# An antibody against an acidic loop of retroviral-like aspartic protease 1

An exposed, acidic loop is a difficult surface to recognize. Its carboxylates and peptide groups are already well served by water, and a partner must make up for the hydration it strips away. Human retroviral-like aspartic protease 1 poses this problem here to an antibody Fv. None of the antibodies described has been made or assayed, so structures and binding effects alike are predictions.

Target sequence: SMGKGYYLKGKIGKVPVRFLVDSGAQVSVVHPNLWEEVTDGDLDTLQPFENVVKVANGAEMKILGVWDTAVSLGKLKLKAQFLVANASAEEAIIGTDVLQDHNAILDFEHRTCTLKGKKFRLLPVGGSLEDEFDLE

Starting Fv: VH: QVQLVQSGAEVKKPGASVKVSCKASGYTFTSDAIHWVRQAPGQGLEWMGWIFPKFGTANYAQKVQGRVTMTADTSTSTAYMDLRSLRSDDTAVYYCARYSKSTGIFVWGQGTTVTVSS VL: DIVMTQTPLSLSVTPGQPASISCKSSQSVLNSKGINKLYWYLQKPGQPPQLLIYEASNRFSGVPDRFSGSGSGTDFTLKISRVEAEDVGIYYCMQLKRLPLTFGQGTKVEIK

A model of the two together, with the target as the first chain:
């Protein structure tokens, strides 16, 4: 891979999260460690998986279940359904399911993501810690 | 009434495999996980893993990772635990157990004795 | 892993007298809904474990009133108000807060 990608800075609950925005992924995924940090590992927050599991690039994928939760981007809260799986090194991936559900507009020229009329900065992979920019 | 009925006792040699069955009745088989727990003679209880029958997805204890496969056949409401490359310290009673999220209760099968001896 | 520690490991009781078993967990077993995922089992010789108390304090159907569970978070107690001969066996606590599921070492209860 090119190593290129863009992140949205946000939260799930009180936990800060960098969401890799992946328009090539059909499902949104969180690493089990993030799920554990937010829920304290409460198994009762997982639901039976009803959708087809996508296996990452030949690696065996451990899947714990489906987690319905909310993502906070600044003051905006969005409902999201995540597959809890060790599918990549990334802590969290927002795929087309969430992007389409919320009519996301990705502008790679200006490095913004528009959700419900609000613009959020897309942070490049390998970018520095200049994530204190406020977009309104 | 929720019941889990397990297959009968097995005697195996080291290096062989054993497949224990667990037939469930009295609830919607696909809605709840089946856990597997074993107990060596004179010892305590050890969790081996669990399976969600609806999707066939399983999670295994580290100690048995790589040697165990858990499966489910939803058409017969039967869960299976297949343990390979058996060693003498795998001698134990193997239990399946169903956990209900709605009641918070486990129901256990009667146990299957697996003896591994040369 | 959540380590479950039972004390005592062995208990010899005169019939009709009370018994008390402690179970301590290395981490809280209280879930996000305020439910303690702590379970007590009795295993009689040659039998599978049988459920006594679920979610720390609820007696399972058919379990006599002499059994009670209490505690929260990391410290739990099973009490038998009057031990009877049929109560002999090994008592286990178990947590179901997170994987792997873990059990206490067991407490063997005998009649003196």
């Amino acid at each position: 891979s090119m190593g290129k990608g863009y992140y949205l800075k946000g939260k799930i609950g009180k936990v800060p999260v960098r969401f890799l925005v992946d328009s090539g992924a059909q499902v949104s995924v969180v690493h089990p460690n993030l799920w554990e940090e937010v829920t304290d590992g409460d198994l009762d927050t997982l639901q039976p998986f009803e959708n087809v599991v996508k296996v990452a690039n030949g690696a065996e994928m451990k899947i714990l279940g489906v987690w319905d939760t909310a993502v906070s981007l600044g003051k905006l809260k969005l409902k999201a359904q995540f597959l809890v799986a060790n599918a990549s090194a990334e802590e969290a991936i927002i795929g087309t399911d969430v992007l389409q559900d919320h009519n996301a507009i990705l502008d790679f020229e200006h490095r913004t993501c528009t959700l419900k009329g609000k613009k959020f900065r897309l942070l490049p992979v390998g970018g520095s810690l200049e994530d204190e920019f406020d977009l309104e | 009434q929720v019941q889990l009925v397990q297959s009968g006792a097995e005697v195996k040699k080291p290096g062989a495999s054993v497949k224990v069955s667990c037939k469930a009745s009295g609830y919607t088989f696909t809605s709840d996980a089946i856990h597997w727990v074993r107990q060596a003679p004179g010892q305590g209880l050890e969790w081996m893993g669990w399976i969600f029958p609806k999707f066939g997805t399983a999670n295994y204890a580290q100690k048995v990772q790589g040697r165990v496969t858990m499966t489910a056949d939803t058409s017969t409401s039967t869960a299976y635990m297949d343990l390979r490359s058996l060693r003498s310290d795998d001698t134990a009673v193997y239990y399946c157990a169903r956990y209900s999220k709605s009641t918070g209760i486990f129901v256990w099968g009667q146990g299957t004795t697996v003896t591994v001896s040369s | 892993d959540i380590v479950m520690t039972q004390t005592p490991l062995s208990l010899s009781v005169t019939p009709g007298q009370p018994a008390s078993i402690s179970c301590k967990s290395s981490q809280s077993v209280l879930n996000s809904k305020g439910i303690n995922k702590l379970y007590w089992y009795l295993q009689k010789p040659g039998q599978p474990p049988q459920l006594l108390i679920y979610e720390a304090s609820n007696r399972f159907s058919g379990v006599p009133d002499r059994f009670s569970g209490s505690g929260s978070g990391t410290d739990f107690t099973l009490k038998i108000s009057r031990v009877e001969a049929e109560d002999v066996g090994i008592y286990y606590c178990m947590q179901l807060k997170r994987l792997p599921l873990t059990f206490g070492q067991g407490t063997k209860v005998e009649i003196k």

Antibody residues are marked HC (heavy chain) or LC (light chain), and numbering is sequential along each chain. A script chooses the edits, and each mutant is built on the running best and compared with it. The starting Fv has no reliable placement on the target, so its residues have no contacts to trust.

## CDR-H2 at position 59

HC Asn59Trp replaces a small amide, with no established partner, by a large indole. The mutant is no more likely to bind, by the model. Its placement remains uncertain, and the edit is dropped.

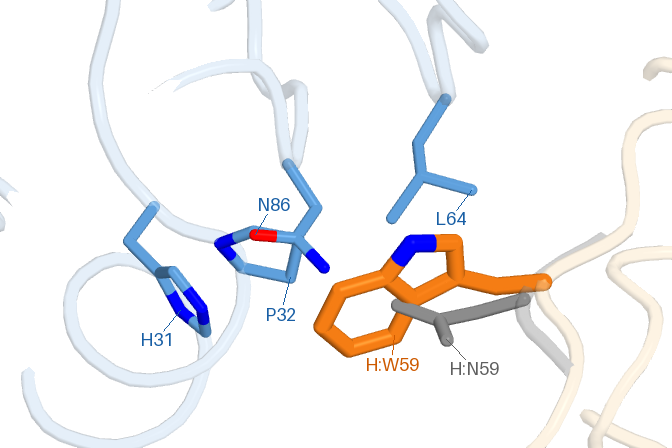
HC Asn59Trp near target His31, Pro32, Leu64 and Asn86, with the old binder laid onto the new pose, the old side chain gray, the new one orange and target residues blue. Throughout, dashed lines are the polar contacts of just the one model drawn; the text counts only contacts that most of the models share.

HC Asn59Tyr puts a smaller aromatic ring, tipped with a hydroxyl, at the same position. Computed binding stays just as poor. Neither ring settles the Fv, which suggests that aromatic surface here is insufficient alone.

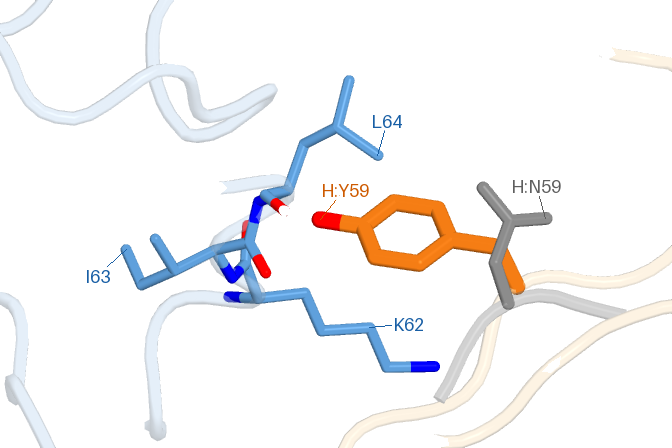
HC Asn59Tyr, with target Lys62, Ile63 and Leu64.

## CDR-L2 and CDR-L3

LC Phe60Ala/Lys97Leu removes a ring from CDR-L2 and a positive charge from CDR-L3, neither with a known partner. The pair is predicted neither to stabilize nor to destabilize the complex, and no dependable contacts emerge.

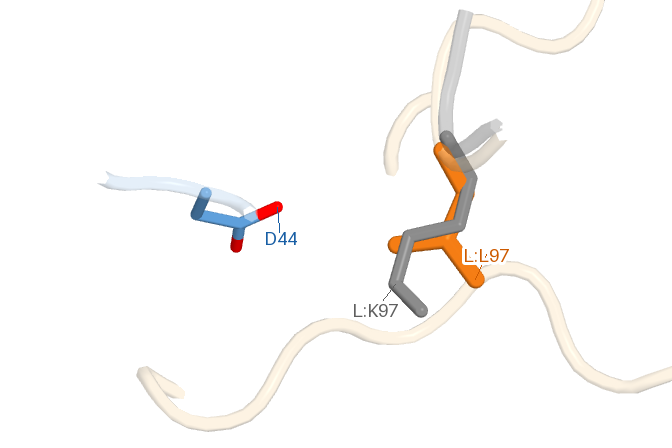
LC Lys97Leu near target Asp44, with the old binder overlaid on the new pose.

LC Lys97Leu alone exchanges the amine for a branched hydrocarbon while retaining LC Phe60. Computed binding does not move, and the orientation of the Fv is still unresolved.

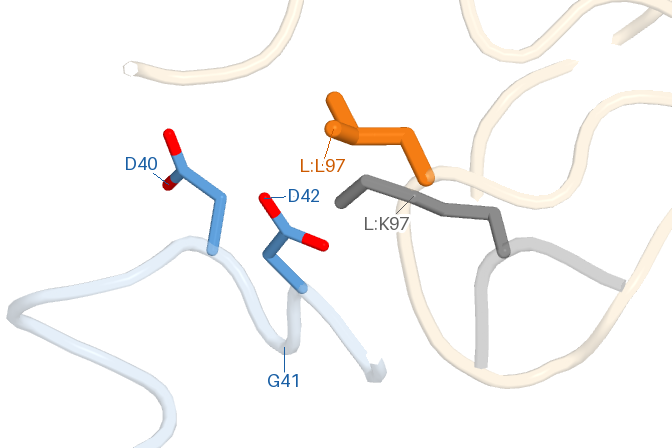
LC Lys97Leu, with target Asp40, Gly41 and Asp42.

LC Lys97Arg/Leu99Val keeps the charge as a guanidinium and shortens a nearby nonpolar side chain in CDR-L3. By the model, binding is as unlikely as before. There is no settled interface from which to infer a reason.

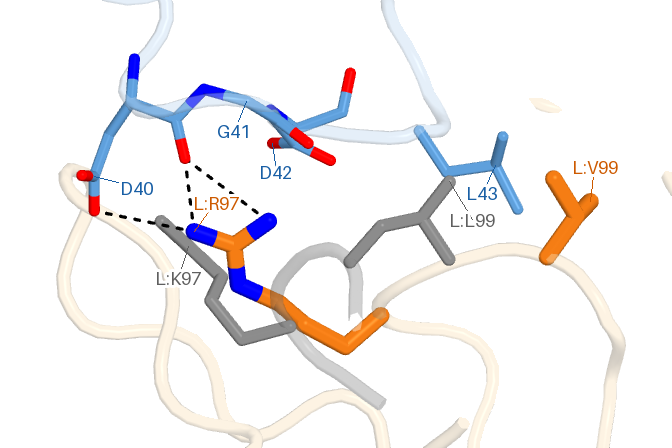
LC Lys97Arg/Leu99Val, with target Asp40, Gly41, Asp42 and Leu43.

## Rings and charges in CDR-H2, CDR-H3 and CDR-L3

HC Trp50Met/Phe55Trp redistributes bulk in CDR-H2, trading one ring system for a flexible thioether and enlarging another. Predicted stability is unchanged, and the Fv finds no definite position.

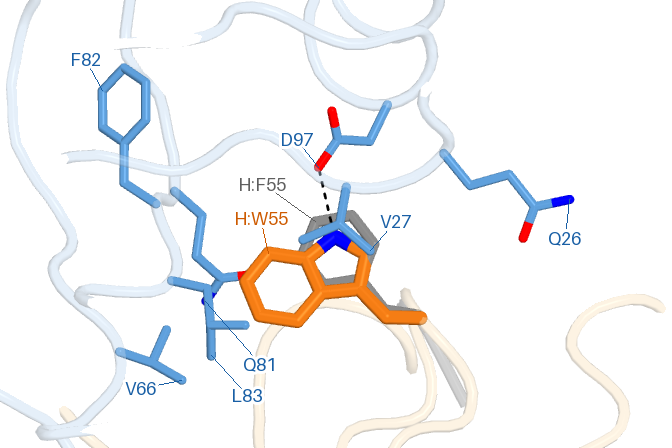
HC Phe55Trp near target Gln26, Val27, Val66, Gln81, Phe82, Leu83 and Asp97, with the old binder superimposed.

HC Lys101Ala cuts a long, charged side chain in CDR-H3 back to a methyl group. Computed binding remains equally poor. Since neither design docks convincingly, this says little about the value of the lysine.

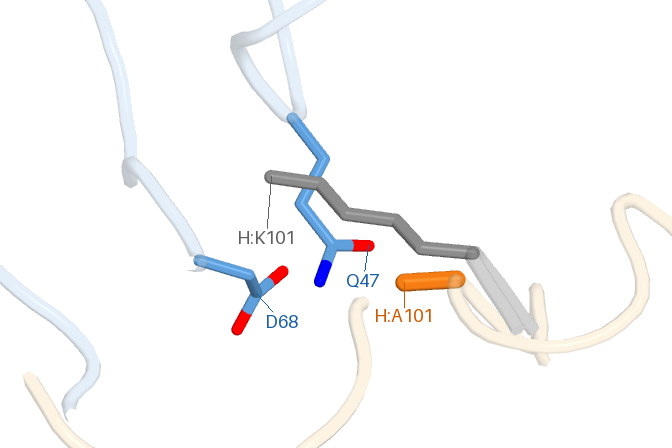
HC Lys101Ala near target Gln47 and Asp68, with the old binder superimposed.

HC Phe55Asp puts a carboxylate in place of a CDR-H2 ring. The model finds the mutant neither more nor less likely to bind, and again offers no trustworthy contacts.

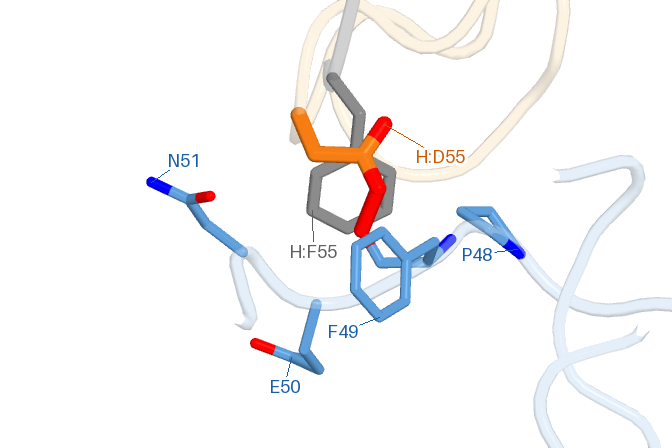
HC Phe55Asp, with target Pro48, Phe49, Glu50 and Asn51.

LC Arg98Ser replaces a CDR-L3 cation with a short alcohol. This makes no difference to computed binding, and placement stays uncertain. The starting Fv is still the running best.

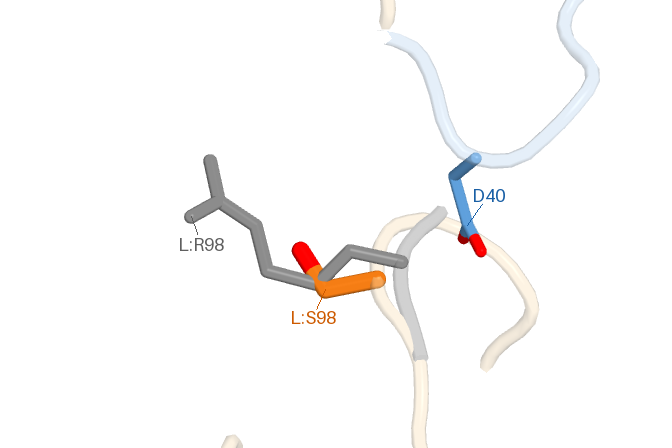
LC Arg98Ser near target Asp40, with the old binder superimposed.

## The middle of CDR-H2 and its neighboring loops

HC Phe52Tyr adds a hydroxyl to a CDR-H2 ring that has no assignable contacts. The edit is predicted to stabilize the complex, and the mutant becomes the running best. The Fv now takes a definite position, with HC Tyr52 lying against target Gln47 and Pro48. Aromatic rings pair well with proline, and tyrosine may suit this partly polar patch better than phenylalanine. No hydrogen bond from the hydroxyl to the target is evident, however, so the contacts do not fully explain the gain.

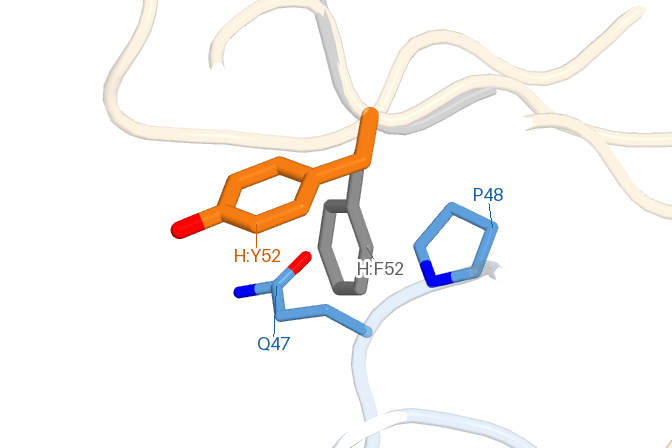
HC Phe52Tyr near target Gln47 and Pro48, with the old binder superimposed.

HC Thr57Val alters a CDR-H2 residue that, in the new running best, hydrogen-bonds to the backbone of target Pro48 and rests against Phe49. Computed binding goes down, and the Fv loses its defined placement. Valine has nearly the shape of threonine but carries a methyl in place of the hydroxyl, so the missing hydrogen bond is the likely cause.

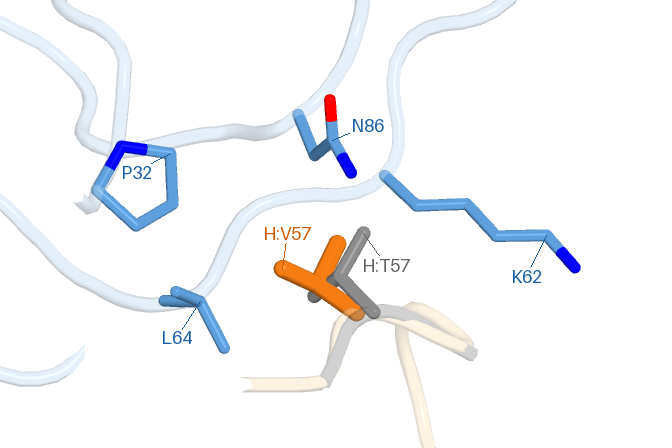
HC Thr57Val near target Pro32, Lys62, Leu64 and Asn86, with the old binder superimposed.

HC Thr57Val/Lys101Arg combines that edit with one in CDR-H3, where the lysine lies along target Asp44 and hydrogen-bonds to the backbone of Asp44 and Leu46. The mutant is less likely to bind, by the model, and neither edit is kept. Its placement is again unreliable. The valine could account for this alone, leaving the effect of arginine unknown.

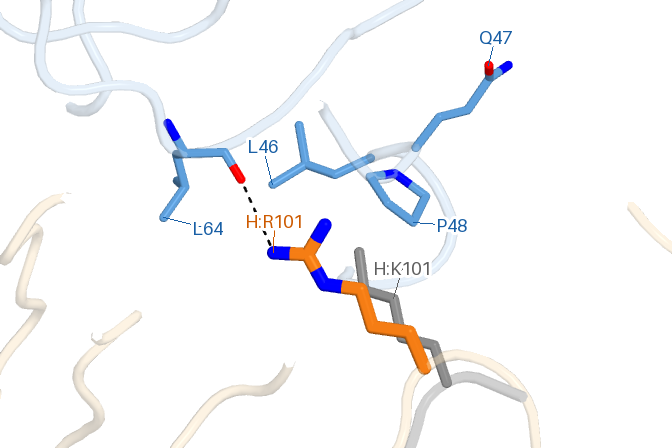
HC Lys101Arg near target Leu46, Gln47, Pro48 and Leu64, with the old binder superimposed.

HC Phe55Gln substitutes an amide for a ring that only grazes target Gln81. Computed binding is about the same, so the running best stands. The glutamine brushes target Gln47 and Gln81. Elsewhere, HC Ala58 gains a backbone-to-backbone hydrogen bond with target Glu50, and HC Asn59 meets target Pro48 and bonds to the backbone of Leu64, while HC Lys101 loses its bond to target Leu46. Position 55 appears peripheral, and these shifts bring no evident net benefit.

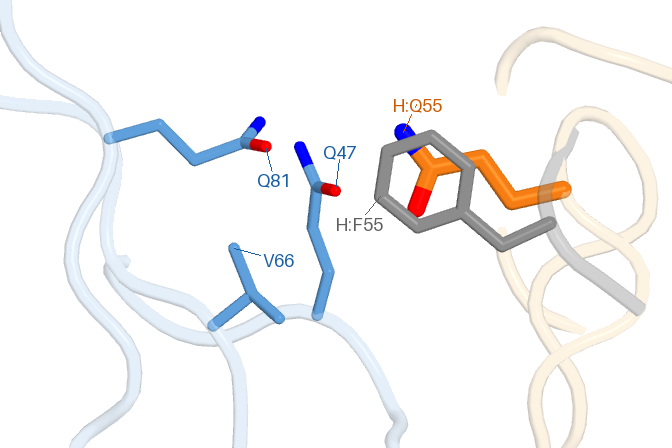
HC Phe55Gln, with target Gln47, Val66 and Gln81.

## The loops facing target Val38 to Leu46

HC Phe55Gln/LC Leu96Asn again replaces the ring near target Gln81, along with a CDR-L3 leucine that sits against target Leu43. Computed binding goes up sharply, and both edits pass into the running best. HC Gln55 has no persistent target contact, and LC Asn96 only skims target Leu43. Because the glutamine alone changes little, the gain points to LC Leu96Asn, though it may depend on the pairing. Reduced contact does not explain the result. Perhaps the smaller, polar residue lets CDR-L3 settle more comfortably against the acidic loop.

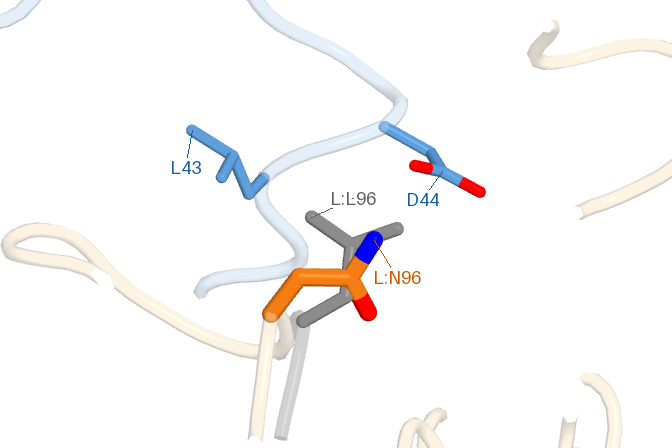
LC Leu96Asn, with target Leu43 and Asp44.

LC Ser32Asn lengthens a CDR-L1 side chain that makes only glancing contact with target Thr39. The model rates this mutant more likely to bind, and the edit is carried forward. LC Asn32 hydrogen-bonds to the backbone of target Val38, probably because its amide spans a gap too wide for serine.

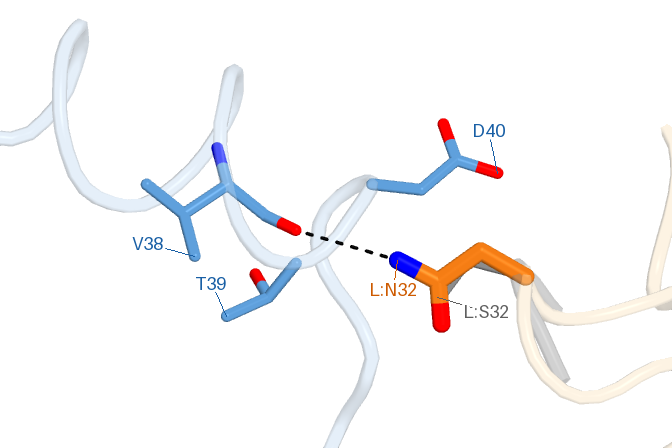
LC Ser32Asn, with target Val38, Thr39 and Asp40.

HC Lys101Phe places a ring where the CDR-H3 lysine lies against target Asp44 and bonds to the backbone of Asp44 and Leu46. The edit is predicted to destabilize the complex and is dropped. Phenylalanine scarcely reaches either residue, while HC Ala33 loses contact with target Pro48 and HC Trp50 with target Gln47. A new backbone hydrogen bond from HC Ala58 to target Glu50 and a salt bridge from LC Arg98 to target Asp40 do not compensate. In the docked Fv, this position seems to need a donor for backbone carbonyls, which a phenyl ring cannot supply.

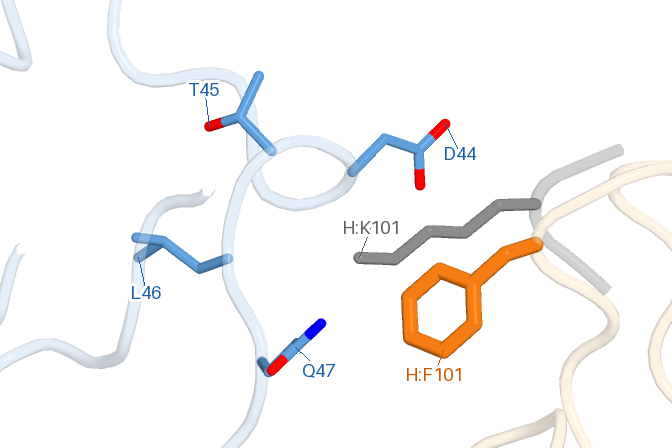
HC Lys101Phe, with target Asp44, Thr45, Leu46 and Gln47.

## The interface as a whole

The best design overall carries HC Phe52Tyr/Phe55Gln and LC Ser32Asn/Leu96Asn. By the model it is far more likely to bind than the starting Fv, although its interface is predicted with only moderate confidence.

Final Fv: VH: QVQLVQSGAEVKKPGASVKVSCKASGYTFTSDAIHWVRQAPGQGLEWMGWIYPKQGTANYAQKVQGRVTMTADTSTSTAYMDLRSLRSDDTAVYYCARYSKSTGIFVWGQGTTVTVSS VL: DIVMTQTPLSLSVTPGQPASISCKSSQSVLNNKGINKLYWYLQKPGQPPQLLIYEASNRFSGVPDRFSGSGSGTDFTLKISRVEAEDVGIYYCMQNKRLPLTFGQGTKVEIK

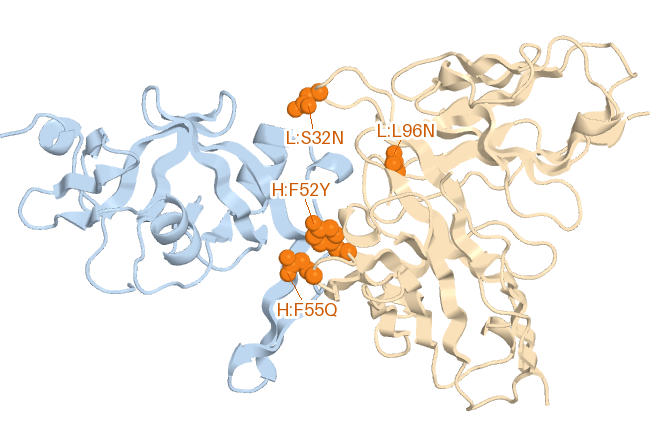
The whole final complex, with the target pale blue, the binder pale orange and side chains that differ from the start as orange spheres.

The predictions favor a compact nonpolar patch surrounded by polar contacts. HC Tyr52 and Trp50 cover target Gln47 and Pro48, HC Ala33 adjoins the proline, and HC Trp50 and LC Leu99 meet target Leu43. Within this patch, tyrosine is preferred to phenylalanine at HC position 52.

The target's acids are met by cations and hydrogen-bond donors. LC Lys37, Lys97 and Arg98 form salt bridges with target Asp44, Asp40 and Glu36, respectively, while LC Asn31 bonds to target Asp42 and HC Tyr99 to target Asp44. At the other end of the site, HC Asn59, HC Gln65 and the backbone of HC Tyr60 engage target Asn51. These roles rest on the modelled structure, since none of these residues is edited in a well-placed Fv.

Single edits give the clearest support to side chains that bond to the target's backbone: a hydroxyl at HC Thr57, a long amine at HC Lys101 and an amide at LC Asn32. The predictions also favor small, polar asparagine over leucine at LC position 96, at least alongside HC Gln55. They argue against replacing the backbone-binding donors at HC positions 57 and 101 with nonpolar groups, even where the shape is preserved.